The target was a bacterial plasmid stabilization protein: MNRSFRPEPEASVELEHAALWYEHERPGLGAEFLDAIDATLDRIAQWPDAAPRVGGLPSDVPARRAPVSGFPYHIAYLVMPAAIRILAFAHDNREPGYWFSRVKG

The starting nanobody, numbered sequentially along its chain, was: EVQLQESGGGLVQAGGSLRLSCAASGSTISNNDMGWYRQAPGKQREVVAVINSSGSAGYVDSVKGRFTISRDNAKNTVYLQMNSLKPEDTAVYYCNVLLPGLSLGSEWGKGTLVTVSS

Computed backbone of the complex, before any changes:
């Protein structure tokens, strides 16, 4: 069954802020970042169970994290029967688990 | 699939204004984060402005204060108001959902050319 992605509101804010930040660093880099995120989403859609589980959550909350090639980011997500929730577009240097409260949703 | 059509470009003198439109058809874009991009000859496509589904907007520093992104969900349309145009703004302008794979698998439109003469 094909699942649609469902980004949390906080994740959408993270994505937009990161894209603008990279574009400020070098023209075109924000667009590259968005392409890399999109490529990672394609891999998640094809193999939703391949990425490593996130530690520190209850066993009945099987969230996973997928690295974003070429950027110090990962996508935190949770597979649902009809959707894949995007919990965070997280910078690798953020405190692990800062997004854990978003699983309630 | 969503189809996106950009319009409103043209030739304008520095200091002038243009309003770009991005009409979507095939699917509703009201729940999608949208962006305007631009690409000058020989350069990479770059982000110009973003707007989320709730209407909150962000801009790259080079256009902040001069450009305004907005959306009209009833018309399934996104706009870019460009004021105080500079020759460095010359490019083909494109709109798209920020993450095509996240949403509807949209493809890039043909864009609309903006030429700013000095």
């Amino acid at each position: 069954m094909n699942r649609s992605f469902r980004p949390e509101p906080e994740a959408s804010v993270e994505l937009e802020h990161a894209a603008l930040w990279y574009e400020h660093e070098r023209p075109g880099l924000g667009a590259e970042f968005l392409d890399a995120i999109d490529a990672t989403l394609d891999r998640i859609a094809q193999w939703p169970d391949a990425a490593p589980r996130v530690g520190g959550l209850p066993s009945d909350v099987p969230a996973r994290r997928a690295p974003v090639s070429g950027f110090p980011y990962h996508i935190a997500y949770l597979v649902m029967p009809a959707a894949i929730r995007i919990l965070a577009f997280a910078h690798d240097n953020r405190e692990p688990g800062y997004w854990f409260s978003r699983v309630k949703g | 699939e969503v189809q996106l059509q950009e319009s409103g470009g043209g030739l304008v003198q520095a200091g002038g204004s243009l309003r770009l439109s991005c009409a979507a058809s095939g699917s509703t874009i009201s729940n999608n984060d949208m962006g305007w991009y631009r690409q000058a000859p020989g350069k990479q496509r770059e982000v110009v402005a973003v707007i989320n589904s709730s209407g909150s907007a962000g801009y790259v520093d080079s256009v902040k204060g001069r450009f305004t992104i907005s959306r009209d969900n009833a018309k399934n349309t996104v706009y870019l108001q460009m004021n105080s145009l500079k020759p460095e703004d010359t490019a083909v302008y494109y709109c798209n959902v920020l993450l095509p794979g996240l949403s509807l698998g949209s493809e890039w439109g043909k864009g609309t050319l903006v030429t700013v003469s000095s």

Every structure here was computed, and every effect on binding was judged from a model's assessment of the interface, not measured.

## Design 1: position 100

Changing Pro100 to Arg in the nanobody's CDR3 improved predicted binding. Proline had only grazed the target's Asp38. Arginine formed salt bridges with target Asp35 and Asp38, plus a backbone hydrogen bond to Asp38. A residue able to donate hydrogen bonds probably suited this acidic patch, although binder Leu99 lost its packing against target Ile37 and Asp38. This became the running best.

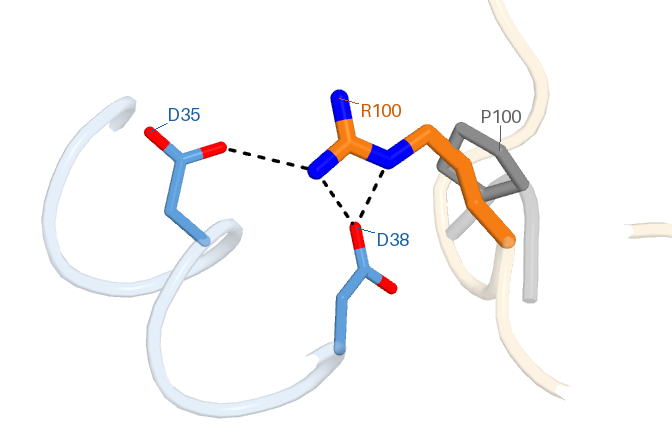
Pro100 to Arg beside target Asp35 and Asp38, with the old side chain gray, the new one orange and target residues blue. Each close-up shows one of several predicted models, with close polar atoms joined by dashes; the text counts only contacts that most of the models share.

## Design 2: position 52

With Asn52 to Gly in CDR2, predicted binding was essentially unchanged. Both residues hydrogen-bonded to target Glu16 through the backbone, which may explain why the side chain was dispensable. The substitution was not kept.

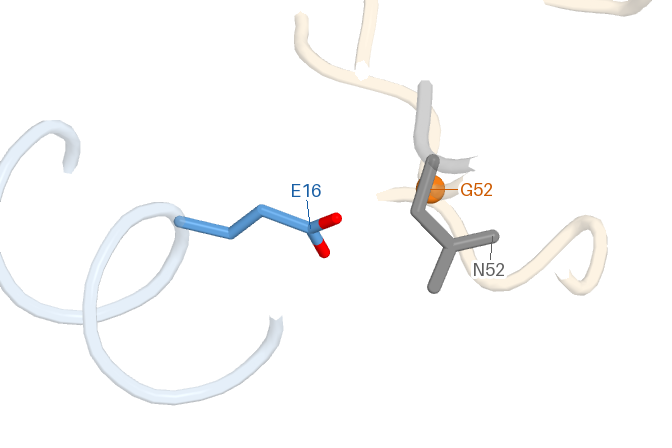
Asn52 to Gly near target Glu16.

## Design 3: positions 56, 58 and 100

Ser56 to Asp and Gly58 to Phe in CDR2, together with Arg100 to Tyr, greatly reduced predicted binding. Phe58 rested against target Glu16 and Leu20, but Asp56 lost serine's faint contact with that glutamate. Tyr100 kept the backbone bond to target Asp38 and gave up the salt bridges. Adding negative charge and removing positive charge may have been costly against this acidic surface.

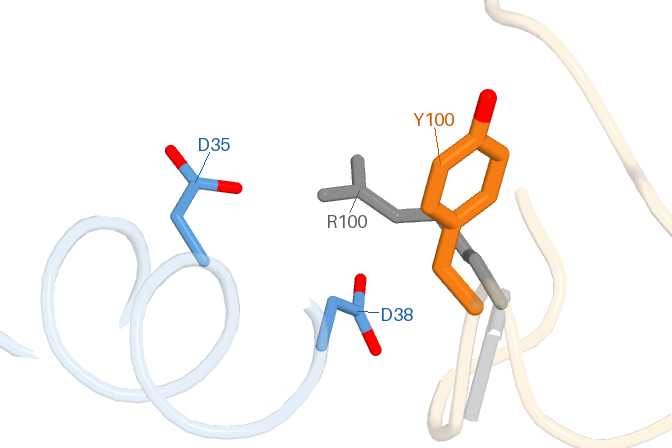
Arg100 to Tyr beside target Asp35 and Asp38.

## Design 4: positions 50, 102 and 103

A design combining Val50 to Tyr in CDR2 with Leu102 to Val and Ser103 to Trp in CDR3 underperformed badly in silico. Val50 had nestled against target Glu16 and Leu20, and Leu102 against target Ser4 and Phe5, while Ser103 had no lasting partner. The variant could not be placed reliably, so crowding by the new rings was only a guess.

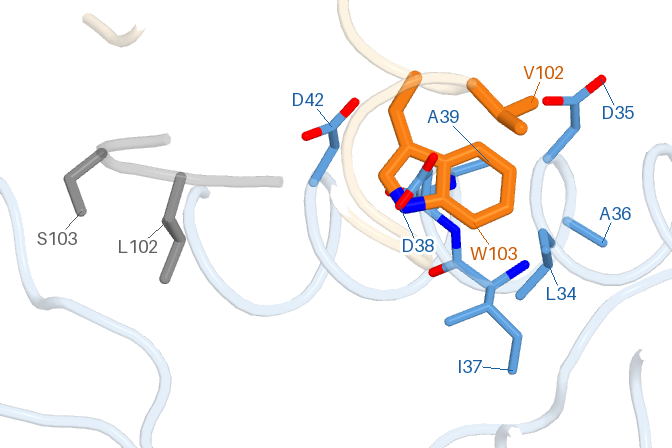
Leu102 to Val and Ser103 to Trp, overlaid on the earlier pose, near target residues Leu34 through Ala39 and Asp42.

## Design 5: positions 50, 51 and 58

Val50 to Asn, Ile51 to Phe and Gly58 to Ala, all in CDR2, were predicted to impair binding severely. Ile51 and Gly58 had sat at the fringe of the interface, whereas Val50 had leaned on target Leu20. Polar asparagine may have suited that greasy neighbor poorly, but no trustworthy pose emerged to show it.

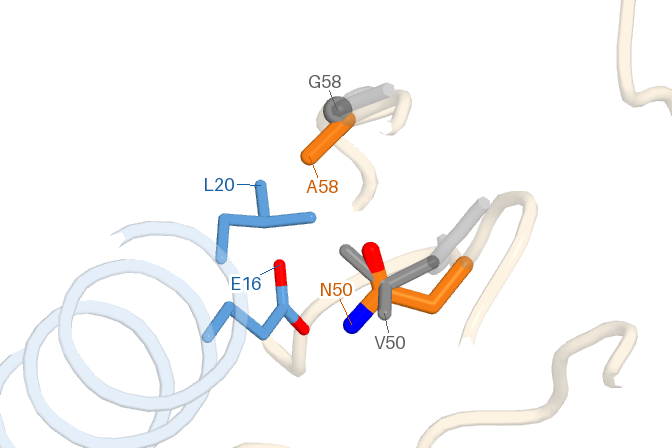
Val50 to Asn and Gly58 to Ala, overlaid on the earlier pose, near target Glu16 and Leu20.

## Design 6: positions 51, 58 and 59

After Ile51 to Leu, Gly58 to Tyr and Tyr59 to His in CDR2, predicted binding was sharply reduced. The nanobody shifted, and Tyr58 met target Pro9, Glu10 and Val13, where glycine had brushed Leu20. Positions 51 and 59 lost their light contacts with target Glu16 and Leu20, respectively. The new ring's contacts apparently did not make up for the displacement.

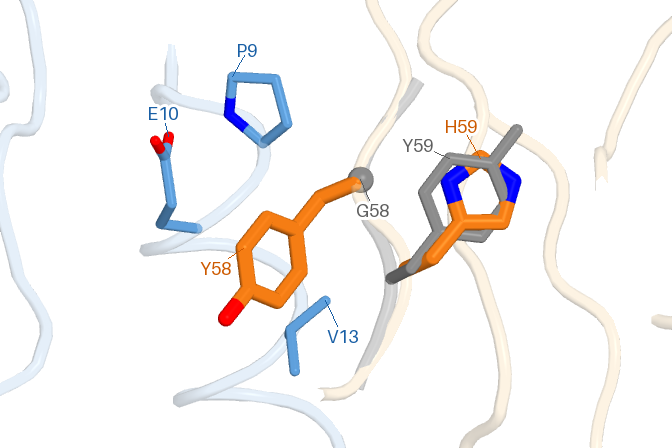
Gly58 to Tyr and Tyr59 to His near target Pro9, Glu10 and Val13, with the old binder overlaid on the new pose.

## Design 7: position 33

Asp33 to Ser in CDR1 left predicted binding about the same. Aspartate had hydrogen-bonded to target Ser12 while sitting near the similarly charged Glu16. Serine removed that repulsion and bonded to Glu16 instead, perhaps an even trade. The running best still carried only Arg100.

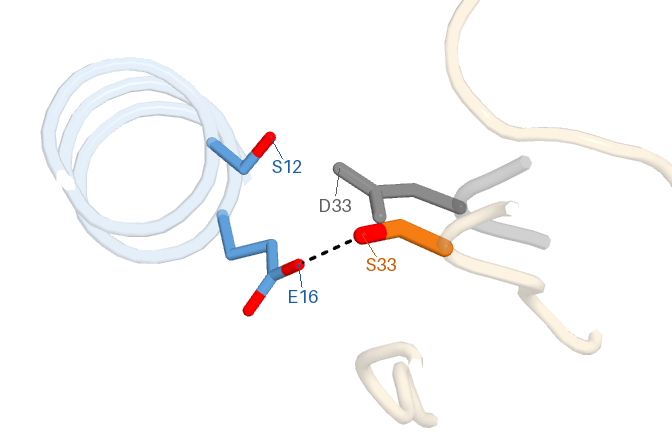
Asp33 to Ser near target Ser12 and Glu16.

## Design 8: positions 33, 99 and 100

Asp33 to Gly, Leu99 to Gly and Arg100 to Leu together underperformed the running best by a wide margin in silico. Leu99 had filled a hydrophobic pocket lined by target Pro7, Leu15, Leu41 and Phe89, and glycine merely skimmed that region. Leu100 touched target Pro7 in place of the aspartates, and Gly33 lost the bond to target Ser12. Both the emptied pocket and the missing polar contacts probably mattered.

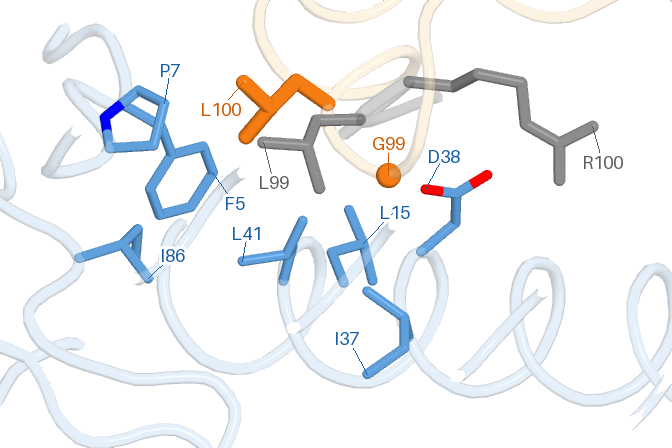
Leu99 to Gly and Arg100 to Leu among target Phe5, Pro7, Leu15, Ile37, Asp38, Leu41 and Ile86.

## Design 9: positions 50, 56 and 98

Val50 to Thr, Ser56 to Asp and, in CDR3, Leu98 to Ile greatly reduced predicted binding. Thr50 left target Glu16 and Leu20 for Ser12, Val13 and a hydrogen bond to the Pro9 backbone. Asp56 also met target Pro9, and position 98 moved from target Leu15 to Glu16. Even substitutions of similar size thus came with a rearranged interface, though none could be singled out.

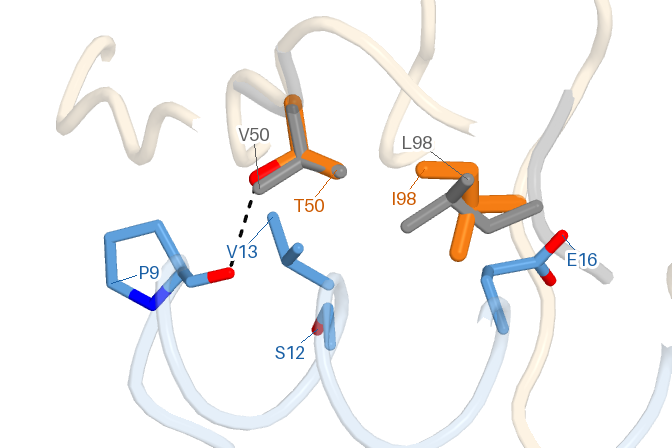
Val50 to Thr and Leu98 to Ile near target Pro9, Ser12, Val13 and Glu16, with the old binder overlaid on the new pose.

## Design 10: positions 100, 102 and 103

Arg100 to Tyr, Leu102 to Val and Ser103 to Gly were predicted to impair binding. Tyr100 made only glancing contact with target Asp38, and the shorter Val102 scarcely reached target Phe5. Position 103 remained unengaged. CDR3 seemed to have loosened both its polar and its hydrophobic hold.

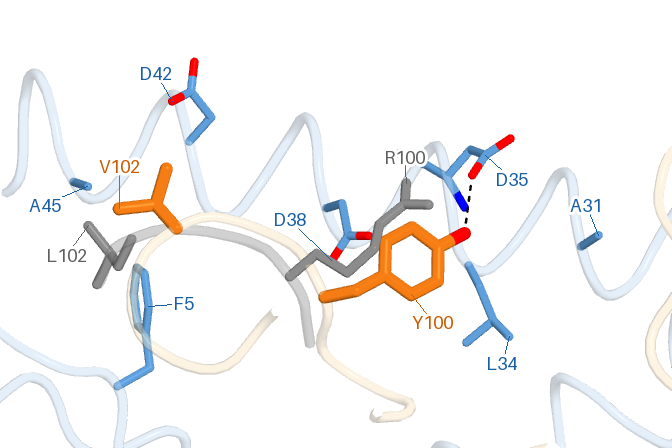
Leu102 to Val and Arg100 to Tyr, with target residues including Phe5, Asp35 and Asp38.

## Design 11: positions 33, 52 and 58

Combining Asp33 to Ser, Asn52 to Gly and Gly58 to Asn outperformed the running best in silico. Ser33 hydrogen-bonded to target Glu16 and lay against it, while Gly52 kept only a faint contact there. Asn58 brushed target His17 and Leu20, and framework Val60 gained packing with that leucine. The first two substitutions had been neutral alone, so the gain could have come from Asn58 or from the combination. All three were carried forward.

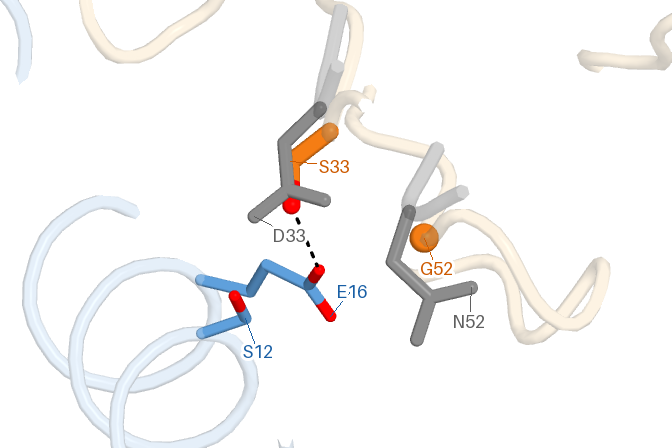
Asp33 to Ser and Asn52 to Gly near target Ser12 and Glu16.

## Design 12: position 100

Predicted binding was effectively unchanged by Arg100 to His. The salt bridges disappeared, but histidine hydrogen-bonded to target Asp38 through both backbone and side chain. This suggested that good polar contact with Asp38 mattered more than a full positive charge. Arginine stayed in the running best.

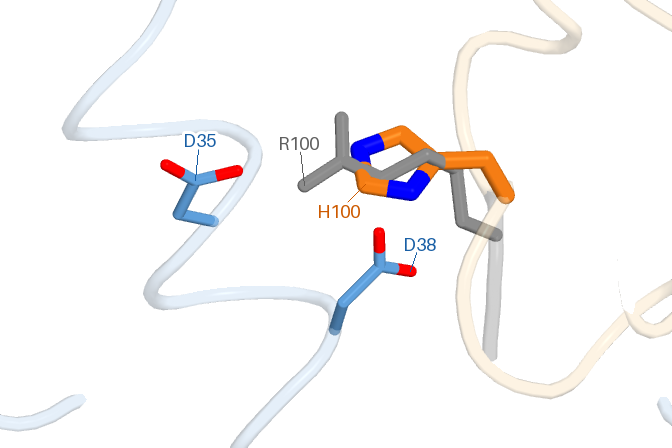
Arg100 to His beside target Asp35 and Asp38.

## Design 13: positions 100, 101 and 106

With Arg100 to Lys, Gly101 to Pro and Ser106 to Gly in CDR3, predicted binding was improved. Lysine kept the salt bridge and backbone bond to target Asp38, without the bridge to Asp35. Pro101 exchanged glycine's backbone bond to Asp38 for packing against target Phe5 and Leu41, and position 106 stayed out of contact. Binder Ser103 gained hydrogen bonds to target Asp42. Proline may have stiffened the loop while covering hydrophobic surface, though its effect was not isolated. This became the running best.

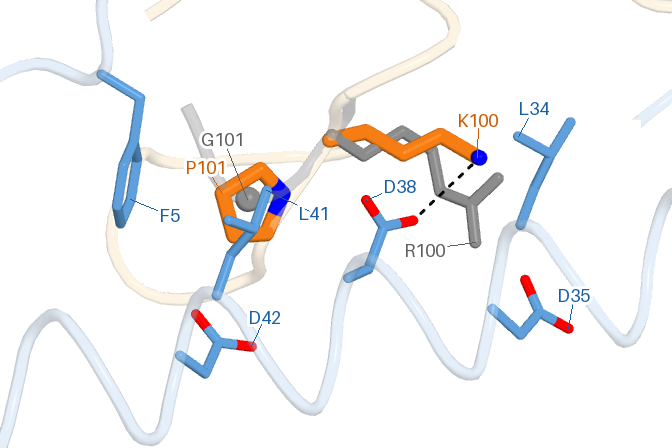
Arg100 to Lys and Gly101 to Pro, with target residues including Phe5, Asp35, Asp38, Leu41 and Asp42.

## Design 14: positions 33, 98 and 99

Ser33 to Thr, Leu98 to Phe and Leu99 to Val were predicted to impair binding heavily. Ser33 had bonded to target Glu16, Leu98 had lain against target Leu15, Glu16 and Leu34, and Leu99 had occupied the pocket. The variant's placement was too uncertain to interpret, but a bulkier ring beside a shorter side chain may have spoiled the fit.

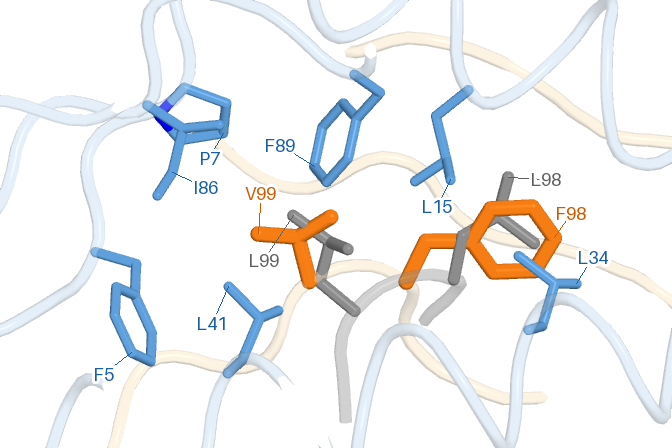
Leu99 to Val and Leu98 to Phe, with target residues including Pro7, Leu15, Leu34, Leu41 and Phe89.

## Design 15: positions 59, 98 and 101

The design with Tyr59 to Asn, Leu98 to Tyr and Pro101 to Ile strongly underperformed in silico. It replaced a light contact with target Leu20, the leucine between target Leu15 and Leu34, and the proline against target Phe5 and Leu41. Again an aromatic residue at 98 coincided with the lack of a dependable pose, hinting at limited room there.

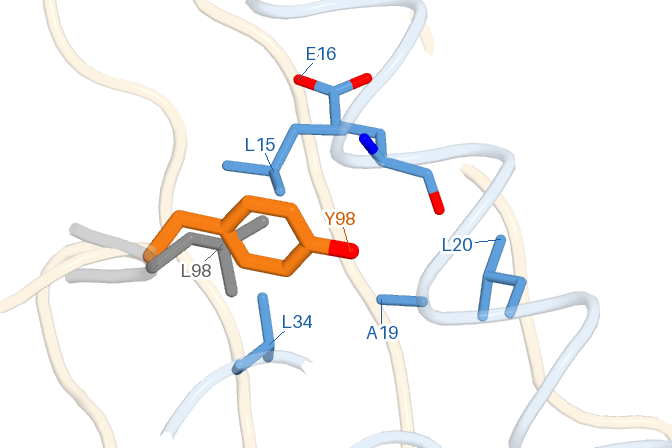
Leu98 to Tyr among target Leu15, Glu16, Ala19, Leu20 and Leu34.

## Design 16: positions 58, 100 and 103

Asn58 to Tyr, Lys100 to Pro and Ser103 to Ala markedly reduced predicted binding. Tyr58 spread across target Glu16, His17 and Leu20 and hydrogen-bonded to the histidine. However, Pro100 lost the salt bridge and backbone bond to target Asp38. Ala103 traded the bonds to target Asp42 for contact with Phe5 and Ala45, and binder Pro101 slipped off Phe5. The added packing apparently could not replace CDR3's polar anchors.

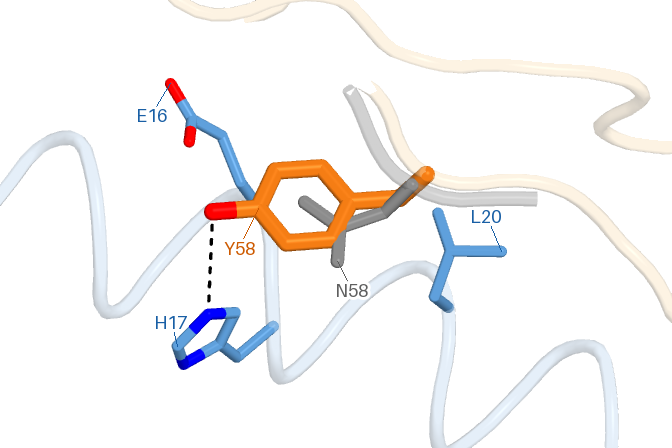
Asn58 to Tyr near target Glu16, His17 and Leu20.

## What the predictions favored

Design 13 was the overall best, with predicted binding far better than the start and a confidently modelled interface. It carried Asp33 to Ser, Asn52 to Gly, Gly58 to Asn, Pro100 to Lys, Gly101 to Pro and Ser106 to Gly.

Its sequence was: EVQLQESGGGLVQAGGSLRLSCAASGSTISNNSMGWYRQAPGKQREVVAVIGSSGSANYVDSVKGRFTISRDNAKNTVYLQMNSLKPEDTAVYYCNVLLKPLSLGGEWGKGTLVTVSS

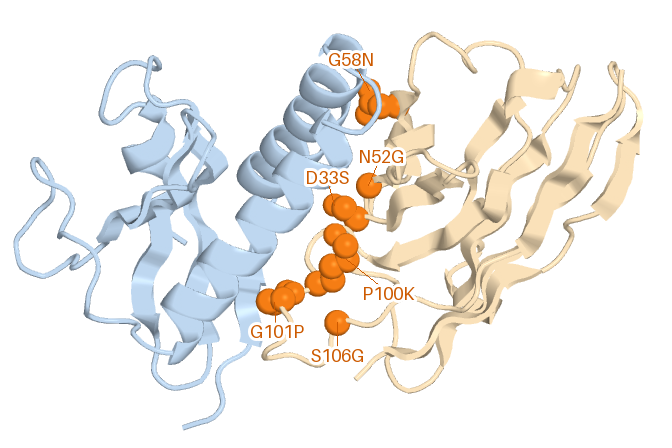
The final complex, with the target pale blue, the nanobody pale orange and side chains that differ from the start as orange spheres.

The predictions favored a CDR3 with hydrophobic and polar contacts side by side. Leucines at 98 and 99 covered the patch around target Leu15, Leu34, Leu41 and Phe89, with Pro101 and Leu104 against target Phe5. Position 100 did best with lysine, arginine or histidine bonding to target Asp38, while Ser103 bonded to target Asp42.

Around target Glu16 and Leu20, they favored compact, uncharged residues: Ser33, Val50, Gly52 and Asn58. The framework contributed too, with Tyr37, Gln44, Val47, Val60 and Asp61 meeting the target between Leu20 and Leu34, although none was varied.

The choices to avoid were inferred from combined substitutions, so each remained tentative: replacing Val50, Leu98 or Leu99, shortening Leu102, putting aspartate at 56 or an aromatic ring at 58, and giving up the side-chain bond from position 100 to target Asp38.